# Fitting a minibinder around a strand of a BsuPI domain protein

The surface covered by this binder was centred on a methionine-rich β-strand of the target, with neighbouring loops and strand residues forming its rim. The target was an intracellular proteinase inhibitor BsuPI domain-containing protein from Anaerobacillus, possibly represented here by a single domain. All structures and effects on binding were computed, not measured.

Target sequence: MAYLEKKTSLLAFICMFSLLVGCGTNERSIEYSVGGNDNMTSILNVMKVGNVMRFKLSLTNETDEKVFLQFPSGQQFEIIVKDQSSNVVYKYSEGKMFTMAIVTREMAPGETLVWEDEWNEAVPGTYVITGELQIISVNGESVDRNQFITKKTINWEK

Starting binder, 64 residues: EREYLLRSGDGEPKRYILLYPEPYRDPNNRELIYMEFRNVKTGKIVILDYDPKTQVLRKIFEEQ

Predicted structure:
Amino acid sequence: MAYLEKKTSLLAFICMFSLLVGCGTNERSIEYSVGGNDNMTSILNVMKVGNVMRFKLSLTNETDEKVFLQFPSGQQFEIIVKDQSSNVVYKYSEGKMFTMAIVTREMAPGETLVWEDEWNEAVPGTYVITGELQIISVNGESVDRNQFITKKTINWEK
Amino acid sequence: EREYLLRSGDGEPKRYILLYPEPYRDPNNRELIYMEFRNVKTGKIVILDYDPKTQVLRKIFEEQ
């Protein structure tokens, strides 16, 4: 989770050591709000950190009540990146294994949960990025998982 | 011997046995734990690098 907000880093800090301390990266944040329902807001945010494509999925409990989420396995989210020919060029789950036990997570009122991932091999091009939270129930009731699937088309440069 | 049901990527779950009961730390990152499993059906070995903070299991070796 620890991205550093480079506020315009206005003053002396910016000028001198930004080249050596990571401020030499041209970080840009692209934020898109796409999913959820009246009770739960999900956001897929795609960021450029140097030449690394970084993904942030977030989920906010918009209610004043506690929420219990269930996931079908140790995999709580998925990121899929497709190129303009619809070829999968990156997938979070690739090269990983997951336990097949149901995972439960609790959310306080107003709480936001965050899942992060990154891909450092992107070449310039147009990509369709799909983010999915693999939630199967909220407070014991099954949910339409399509509500927690988000898509975003980006143009990746450099 | 305890069996574990693990899914590789988006594939079908398969049954494994953990071969060494005591965890072995990754010498290059002592916060990670090597876990060696044998596939119950095929007898083939997979070695995973487990991150207890994220609960992510990453394949680092898979016998063909």
């Amino acid at each position: 989770m620890a991205y550093l907000e480079k506020k315009t880093s206005l003053l002396a800090f910016i000028c001198m050591f930004s080249l050596l301390v990571g401020c030499g990266t041209n970080e840009r944040s692209i934020e898109y709000s796409v999913g959820g329902n009246d009770n739960m807001t999900s956001i897929l945010n795609v960021m450029k950190v140097g030449n690394v494509m970084r993904f942030k999925l977030s989920l906010t409990n918009e209610t004043d009540e506690k929420v219990f989420l269930q996931f079908p396995s140790g995999q709580q989210f998925e990121i899929i990146v497709k190129d303009q020919s619809s070829n999968v060029v990156y997938k979070y789950s690739e090269g990983k294994m997951f336990t097949m036990a149901i995972v439960t997570r609790e959310m306080a009122p107003g709480e936001t949960l965050v899942w992060e991932d990154e891909w450092n091999e992107a070449v310039p091009g147009t990509y369709v990025i799909t983010g999915e939270l693999q939630i199967i129930s909220v407070n014991g009731e099954s949910v339409d998982r399509n509500q927690f699937i988000t898509k975003k088309t980006i143009n990746w440069e450099k | 011997e305890r069996e574990y049901l693990l899914r590789s990527g988006d594939g079908e779950p398969k049954r494994y046995i953990l071969l060494y009961p005591e965890p072995y730390r990754d010498p290059n990152n002592r916060e990670l734990i090597y876990m060696e499993f044998r596939n119950v059906k095929t007898g083939k070995i997979v070695i995973l690098d487990y991150d207890p903070k994220t609960q992510v299991l990453r394949k680092i070796f898979e016998e063909q």

The binder's first strand made backbone hydrogen bonds with target F98 and M100, and the following loop with target K96. Its fifth strand paired with target G95 and M97. Each candidate carried binder substitutions and was compared with the parent sequence, the best design up to that point.

## 1. D10K and L57F

Binder D10, in the loop after the first strand, formed a salt bridge with target K91, while L57, in the fifth strand, lay against target M97. With both replaced, predicted binding was greatly reduced.

F57 reached target T99 as well as M97, but K10 hardly met K91, and binder R7 and G9 lost hydrogen bonds to target Q75 and K96. Repulsion between the lysines was a plausible cause, although this pair could not establish it.

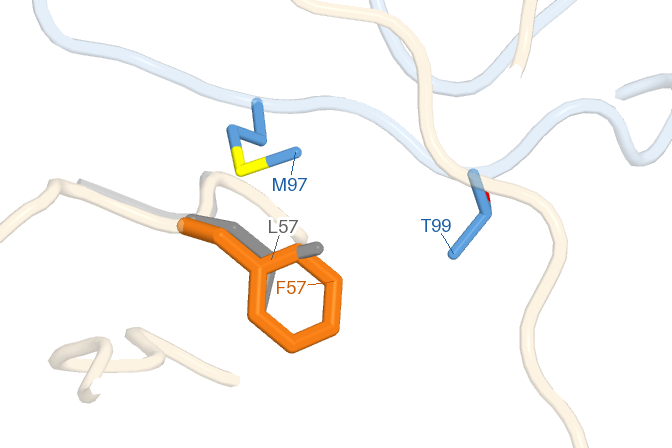
L57F beside target M97 and T99, with the old binder laid onto the new pose (old side chain gray, new one orange, target residues blue). Here and below, any dashes link polar atoms that lie close in one sampled model; only those that persist from model to model count as bonds in the text.

## 2. R7Y and Y16L

In the binder's first strand, R7 hydrogen-bonded to target Q75 and rested on target M100; Y16, in the second, touched target M97. This candidate was a far poorer predicted binder.

It could not be placed reliably on the target. Tyrosine may have been a poor stand-in for arginine's long, flexible hydrogen-bond donor, or leucine too short at position 16.

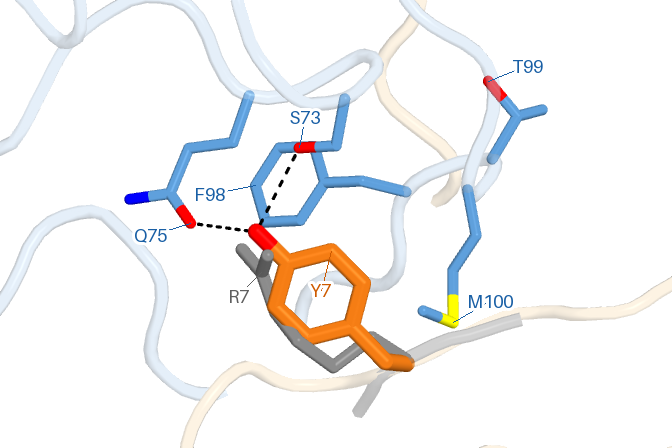
R7Y with target S73, Q75, F98, T99 and M100.

## 3. L5V and R7M

Binder L5 and R7 flanked target M100 from the first strand, with R7 also reaching target Q75. Changing both was expected to reduce affinity sharply.

V5 and M7 kept their backbone pairing and M100 contacts, but the bond to Q75 disappeared, as did the binder's S8 contact with target M97 and G9 bond to target K96. Methionine lacks arginine's polar tip, which suggested an explanation without clearing L5V.

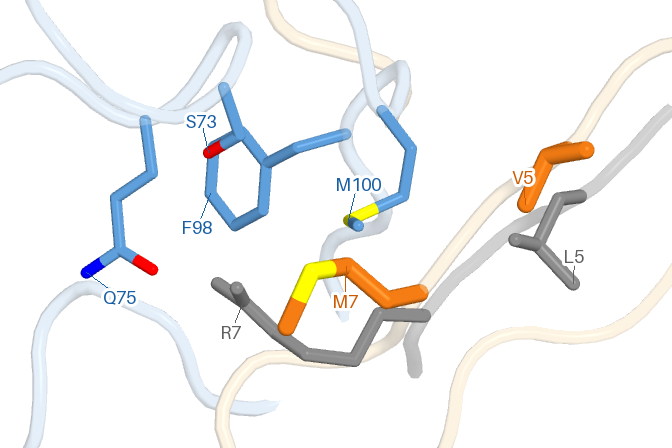
R7M and L5V with target S73, Q75, F98 and M100.

## 4. S8I

The small binder residue S8, in the first strand, sat against target M97. Isoleucine there gave a much poorer predicted binder.

No dependable binding mode emerged. Although isoleucine is chemically a good partner for methionine, its branched bulk probably did not fit.

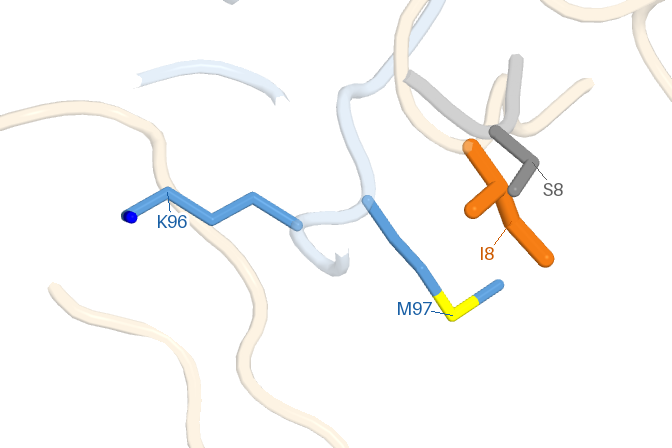
S8I beside target K96 and M97.

## 5. G9V and K59Y

Binder G9 bonded to the backbone of target K96 from its loop. K59, in the fifth strand, bonded to the backbone of target G95 and leaned on G95 and M97. Predicted binding fell steeply with the two substitutions.

The complex was too uncertain to read. Glycine permits backbone angles that valine disfavors, so the loop may have been strained, though the tyrosine could also have been responsible.

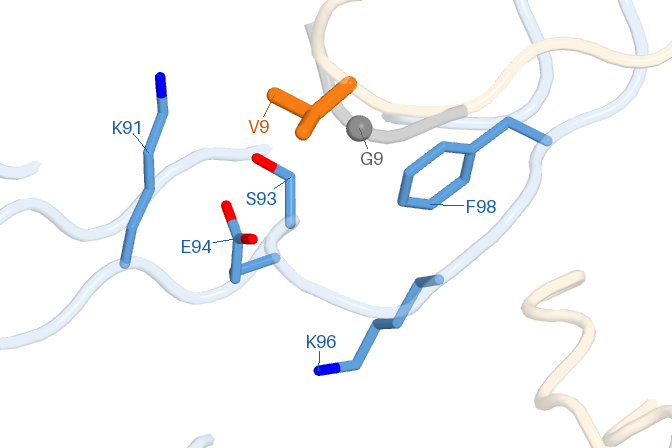
G9V with target K91, S93, E94, K96 and F98.

## 6. R7A

This substitution alone removed the binder arginine that spanned target Q75 and M100. It was expected to reduce affinity substantially.

A7 still paired with target F98 and touched M100, but could not reach Q75. Binder L6 and S8 lost contact with target M97, and G9 lost its bond to target K96. The arginine seemed to steady the whole strand, consistent with both earlier candidates that replaced it.

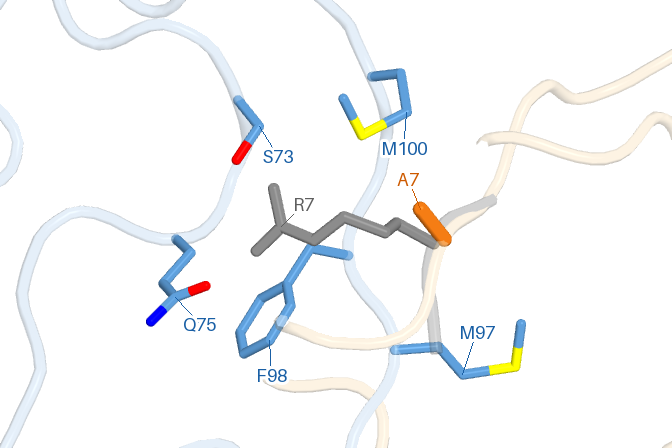
R7A with target S73, Q75, M97, F98 and M100.

## 7. L6E and D10H

Binder L6, in the first strand, covered target M97 and T99, and D10 supplied the salt bridge to target K91. The resulting candidate was a far poorer predicted binder.

Its position on the target was unresolved. A charge had entered a largely nonpolar contact while another had left an ion pair, and either might have mattered.

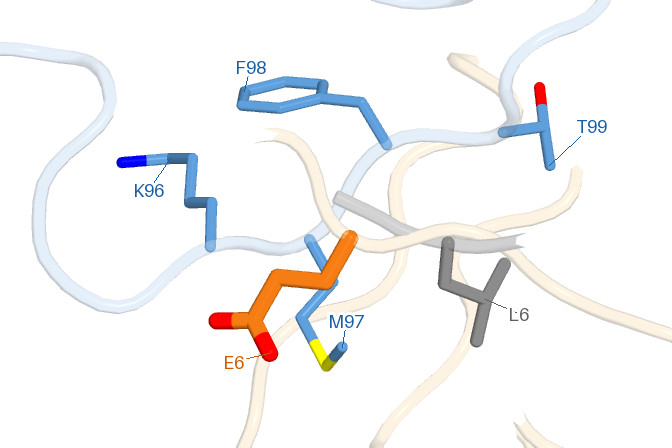
L6E near target K96, M97, F98 and T99, with the variant laid onto the earlier design's pose.

## 8. L6E

Here glutamate replaced the binder leucine over target M97 and T99, with D10 retained. Predicted binding was again greatly reduced.

There was still no trustworthy complex, so L6E was sufficient for the loss and the effect of D10H remained unknown. Burying a carboxylate against methionine probably cost hydration without offering a compensating charge.

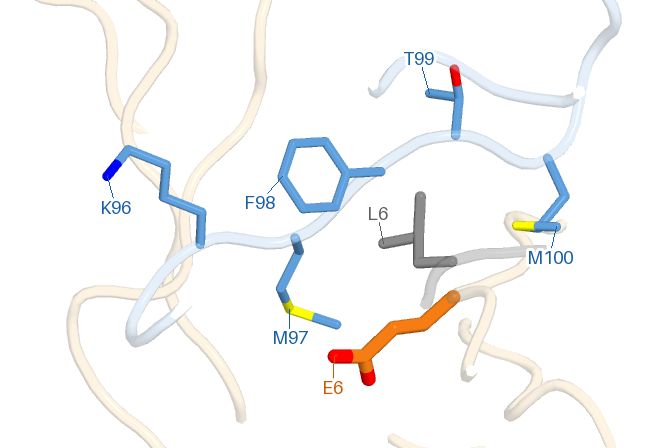
L6E near target K96 through M100, with the variant laid onto the earlier design's pose.

## 9. Y16R and V46I

Binder Y16 and V46 approached target M97 from the second and fourth strands. Substituting both made a poorer predicted binder.

I46 maintained its contact, whereas R16 only grazed M97. Binder Q55 and L57 picked up target V103 and F98, respectively, but K59 let go of target G95 and M97. Losing the aromatic face beside methionine may have hurt, as may the extra bulk at position 46.

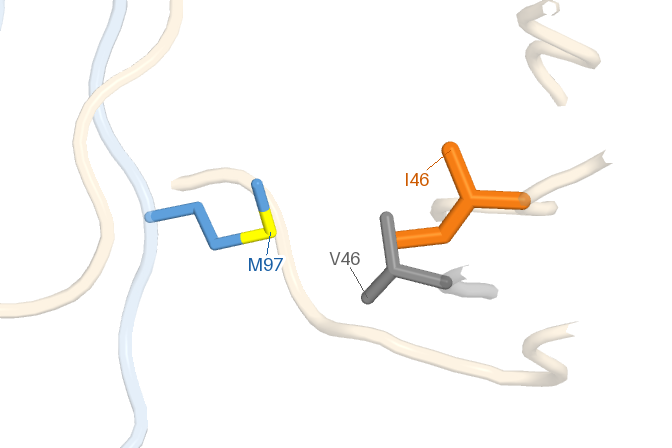
V46I beside target M97.

## 10. K59R

Binder K59 lay along target G95 and M97, with a backbone bond to G95. Exchanging it for arginine was expected to reduce affinity.

R59 kept only the M97 contact, while binder L57 and R58 gained target F98 and K96, respectively. Since the charge was conserved, the broader guanidinium group may have disturbed the strand pairing at G95.

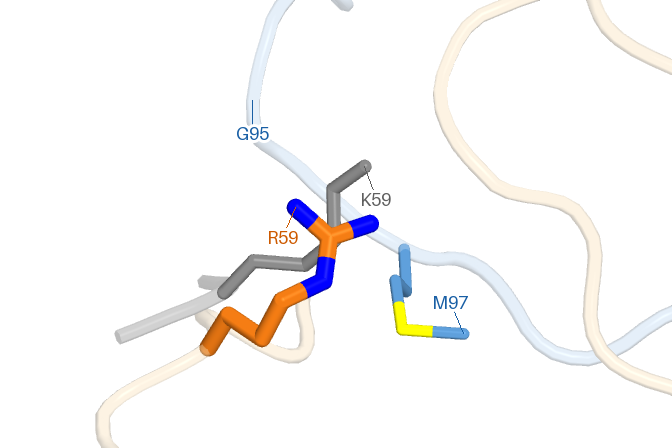
K59R beside target G95 and M97.

## 11. L6A

Alanine shortened the binder side chain that bridged target M97 and T99. Predicted binding dropped markedly.

A6 touched M97 but not T99. Elsewhere, binder L48 left M97, and R7 and K59 lost their hydrogen bonds to target Q75 and G95, despite new contacts with target G74 and F98. Together with L6E, this suggested that position 6 needed both bulk and nonpolar character.

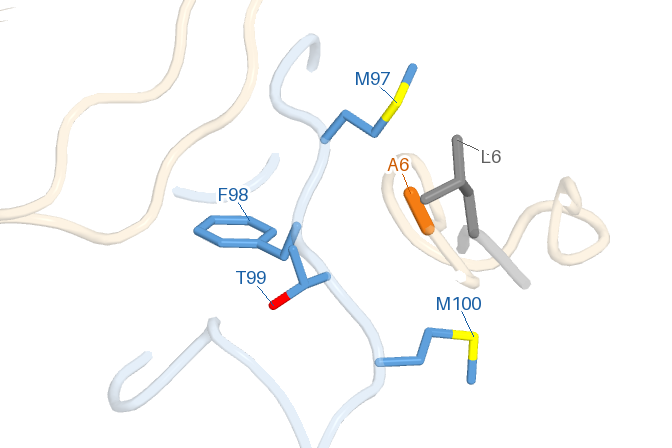
L6A with target M97, F98, T99 and M100.

## 12. L5V

Binder L5 paired with the backbone of target M100 and rested against that residue. With valine alone, predicted binding was essentially unchanged, and the parent sequence was kept.

V5 preserved both interactions, and binder D10 settled against target K91. A smaller, strand-favoring hydrophobe apparently sufficed, which pointed to R7M as the main liability in candidate 3.

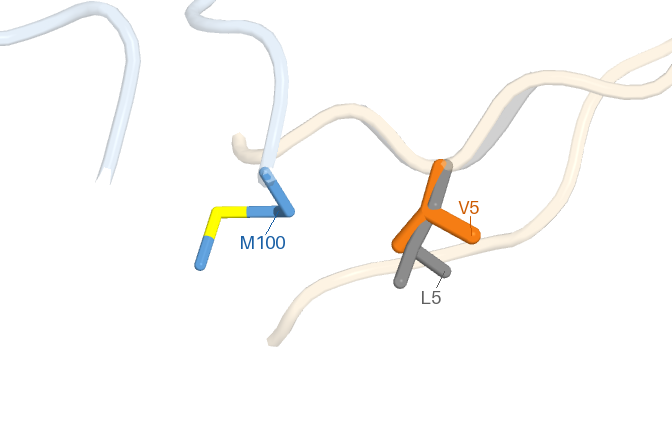
L5V beside target M100.

## 13. V46L

Binder V46 touched target M97 from the fourth strand. The leucine variant was a much poorer predicted binder.

Despite being longer, L46 scarcely reached M97. Moving the branch point away from the backbone may have spoiled the local fit, but the contacts did little to explain so large a loss.

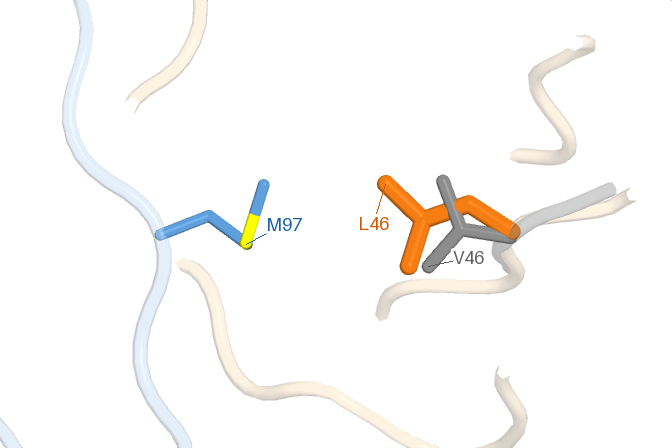
V46L beside target M97.

## 14. L57F

This time only binder L57, which paired with and lay against target M97, was changed. Predicted binding improved, and the candidate became the parent sequence.

F57 kept those interactions and extended to target T99, while binder V56 gained target F98. The broad ring probably covered the methionine and threonine more fully. This result also implicated D10K in the loss seen in candidate 1.

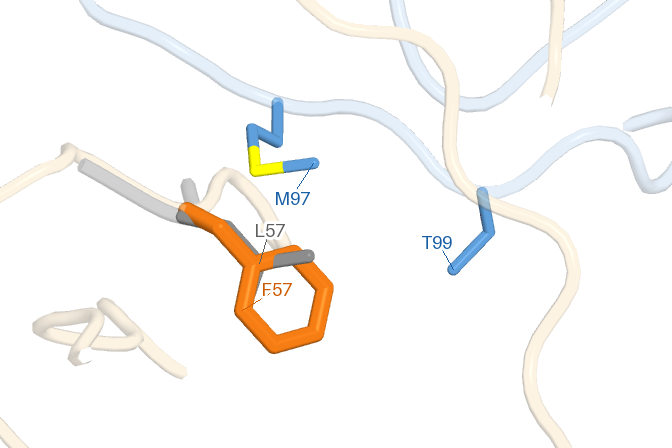
L57F against target M97 and T99.

## 15. Q55L and K59I

In the binder's fifth strand, Q55 had no persistent target contact, and K59 met target G95 and M97. Together the substitutions were expected to enhance affinity, and both were carried forward alongside F57.

L55 now rested on target V103. I59 preserved the G95 backbone bond and the earlier packing, and added target K96. Leucine offered a nonpolar partner for valine, and isoleucine favors strand geometry, but their contributions could not be separated.

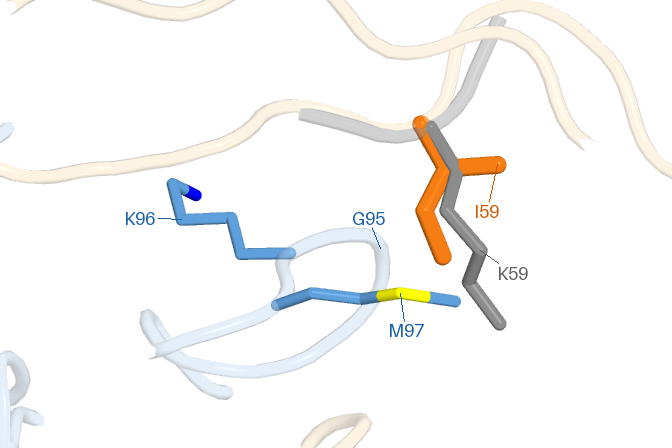
K59I with target G95, K96 and M97.

## 16. D10S

Serine replaced the binder aspartate that formed the salt bridge with target K91. Predicted binding stayed about the same, so the parent sequence retained D10.

S10 hydrogen-bonded to K91 instead. A neutral polar partner therefore seemed adequate, and the trouble with D10K more likely lay in adding positive charge than in losing the bridge.

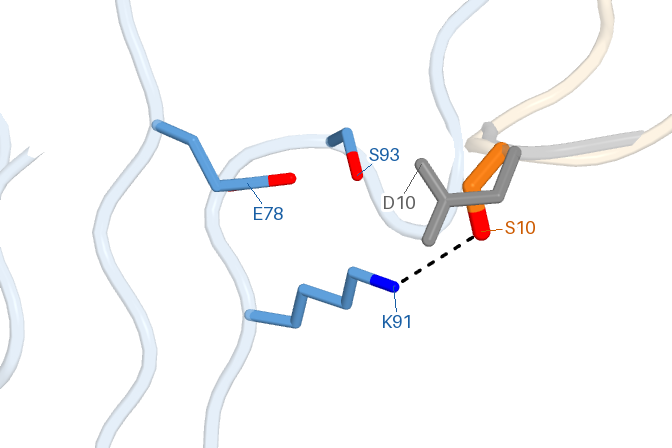
D10S with target E78, K91 and S93.

## 17. V56K

Binder V56, in the fifth strand, nestled against target K96 and F98. Lysine at this position yielded a far poorer predicted binder.

K56 instead touched target Y92 and hydrogen-bonded to the backbone of target E116. Binder L55 lost target V103, although V46 regained contact with target M97. The new bond evidently did not repay the lost nonpolar packing, and a positive charge near K96 may have added to the cost.

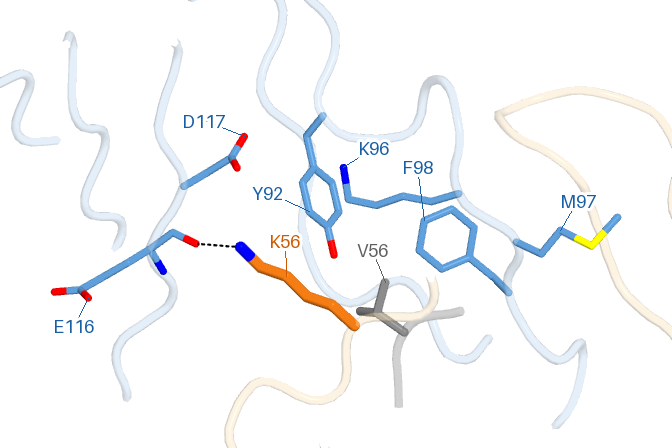
V56K with target Y92, K96, M97, F98, E116 and D117.

## 18. L55Q and R58L

Binder L55, which touched target V103, reverted to glutamine, and R58, which only brushed target G95 and K96, became leucine. Predicted binding was reduced.

Q55 made no lasting contact and L58 remained peripheral, while binder V46 again touched target M97. The result fitted a useful role for the V103 contact, though R58L could have contributed to the decline.

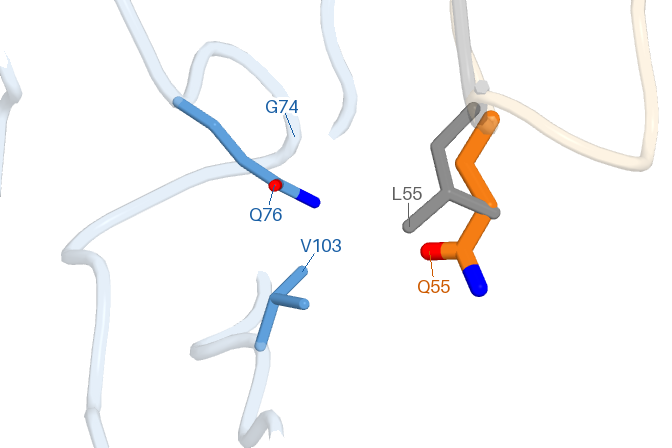
L55Q with target G74, Q76 and V103.

## The resulting design

Candidate 15 was the best overall, carrying Q55L, L57F and K59I, all in the fifth strand. It was a far better predicted binder than the starting design, with a confidently modelled interface.

Final binder: EREYLLRSGDGEPKRYILLYPEPYRDPNNRELIYMEFRNVKTGKIVILDYDPKTLVFRIIFEEQ

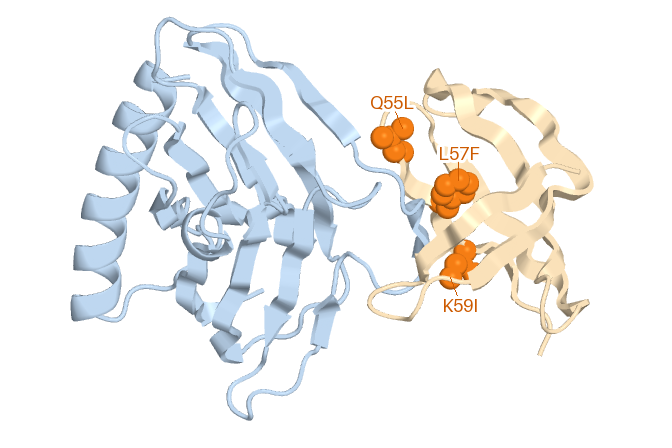
The final complex, with the target pale blue, the binder pale orange and side chains differing from the start as orange spheres.

## What this target wants from a binder

The predictions favored backbone pairing along target G95 through M100, with close nonpolar packing around target M97. That meant a full-sized hydrophobe such as leucine at binder position 6 and phenylalanine at 57, both spanning M97 and T99, with a small residue at 8 and valine at 46. Binder Y16 and L48 also lined M97, and G9 bonded to target K96, though none was changed alone.

At the edges, the predictions favored arginine at binder position 7 for target Q75, valine at 56 against target K96 and F98, and, as a pair, leucine at 55 for target V103 and isoleucine at 59. Position 5 accepted leucine or valine, and position 10 aspartate or serine.

The changes to avoid, as modelled, were charge or truncation at binder position 6, loss of R7, isoleucine at 8, leucine at 46, arginine at 59, and lysine at 56 or, probably, 10, both of which faced a target lysine.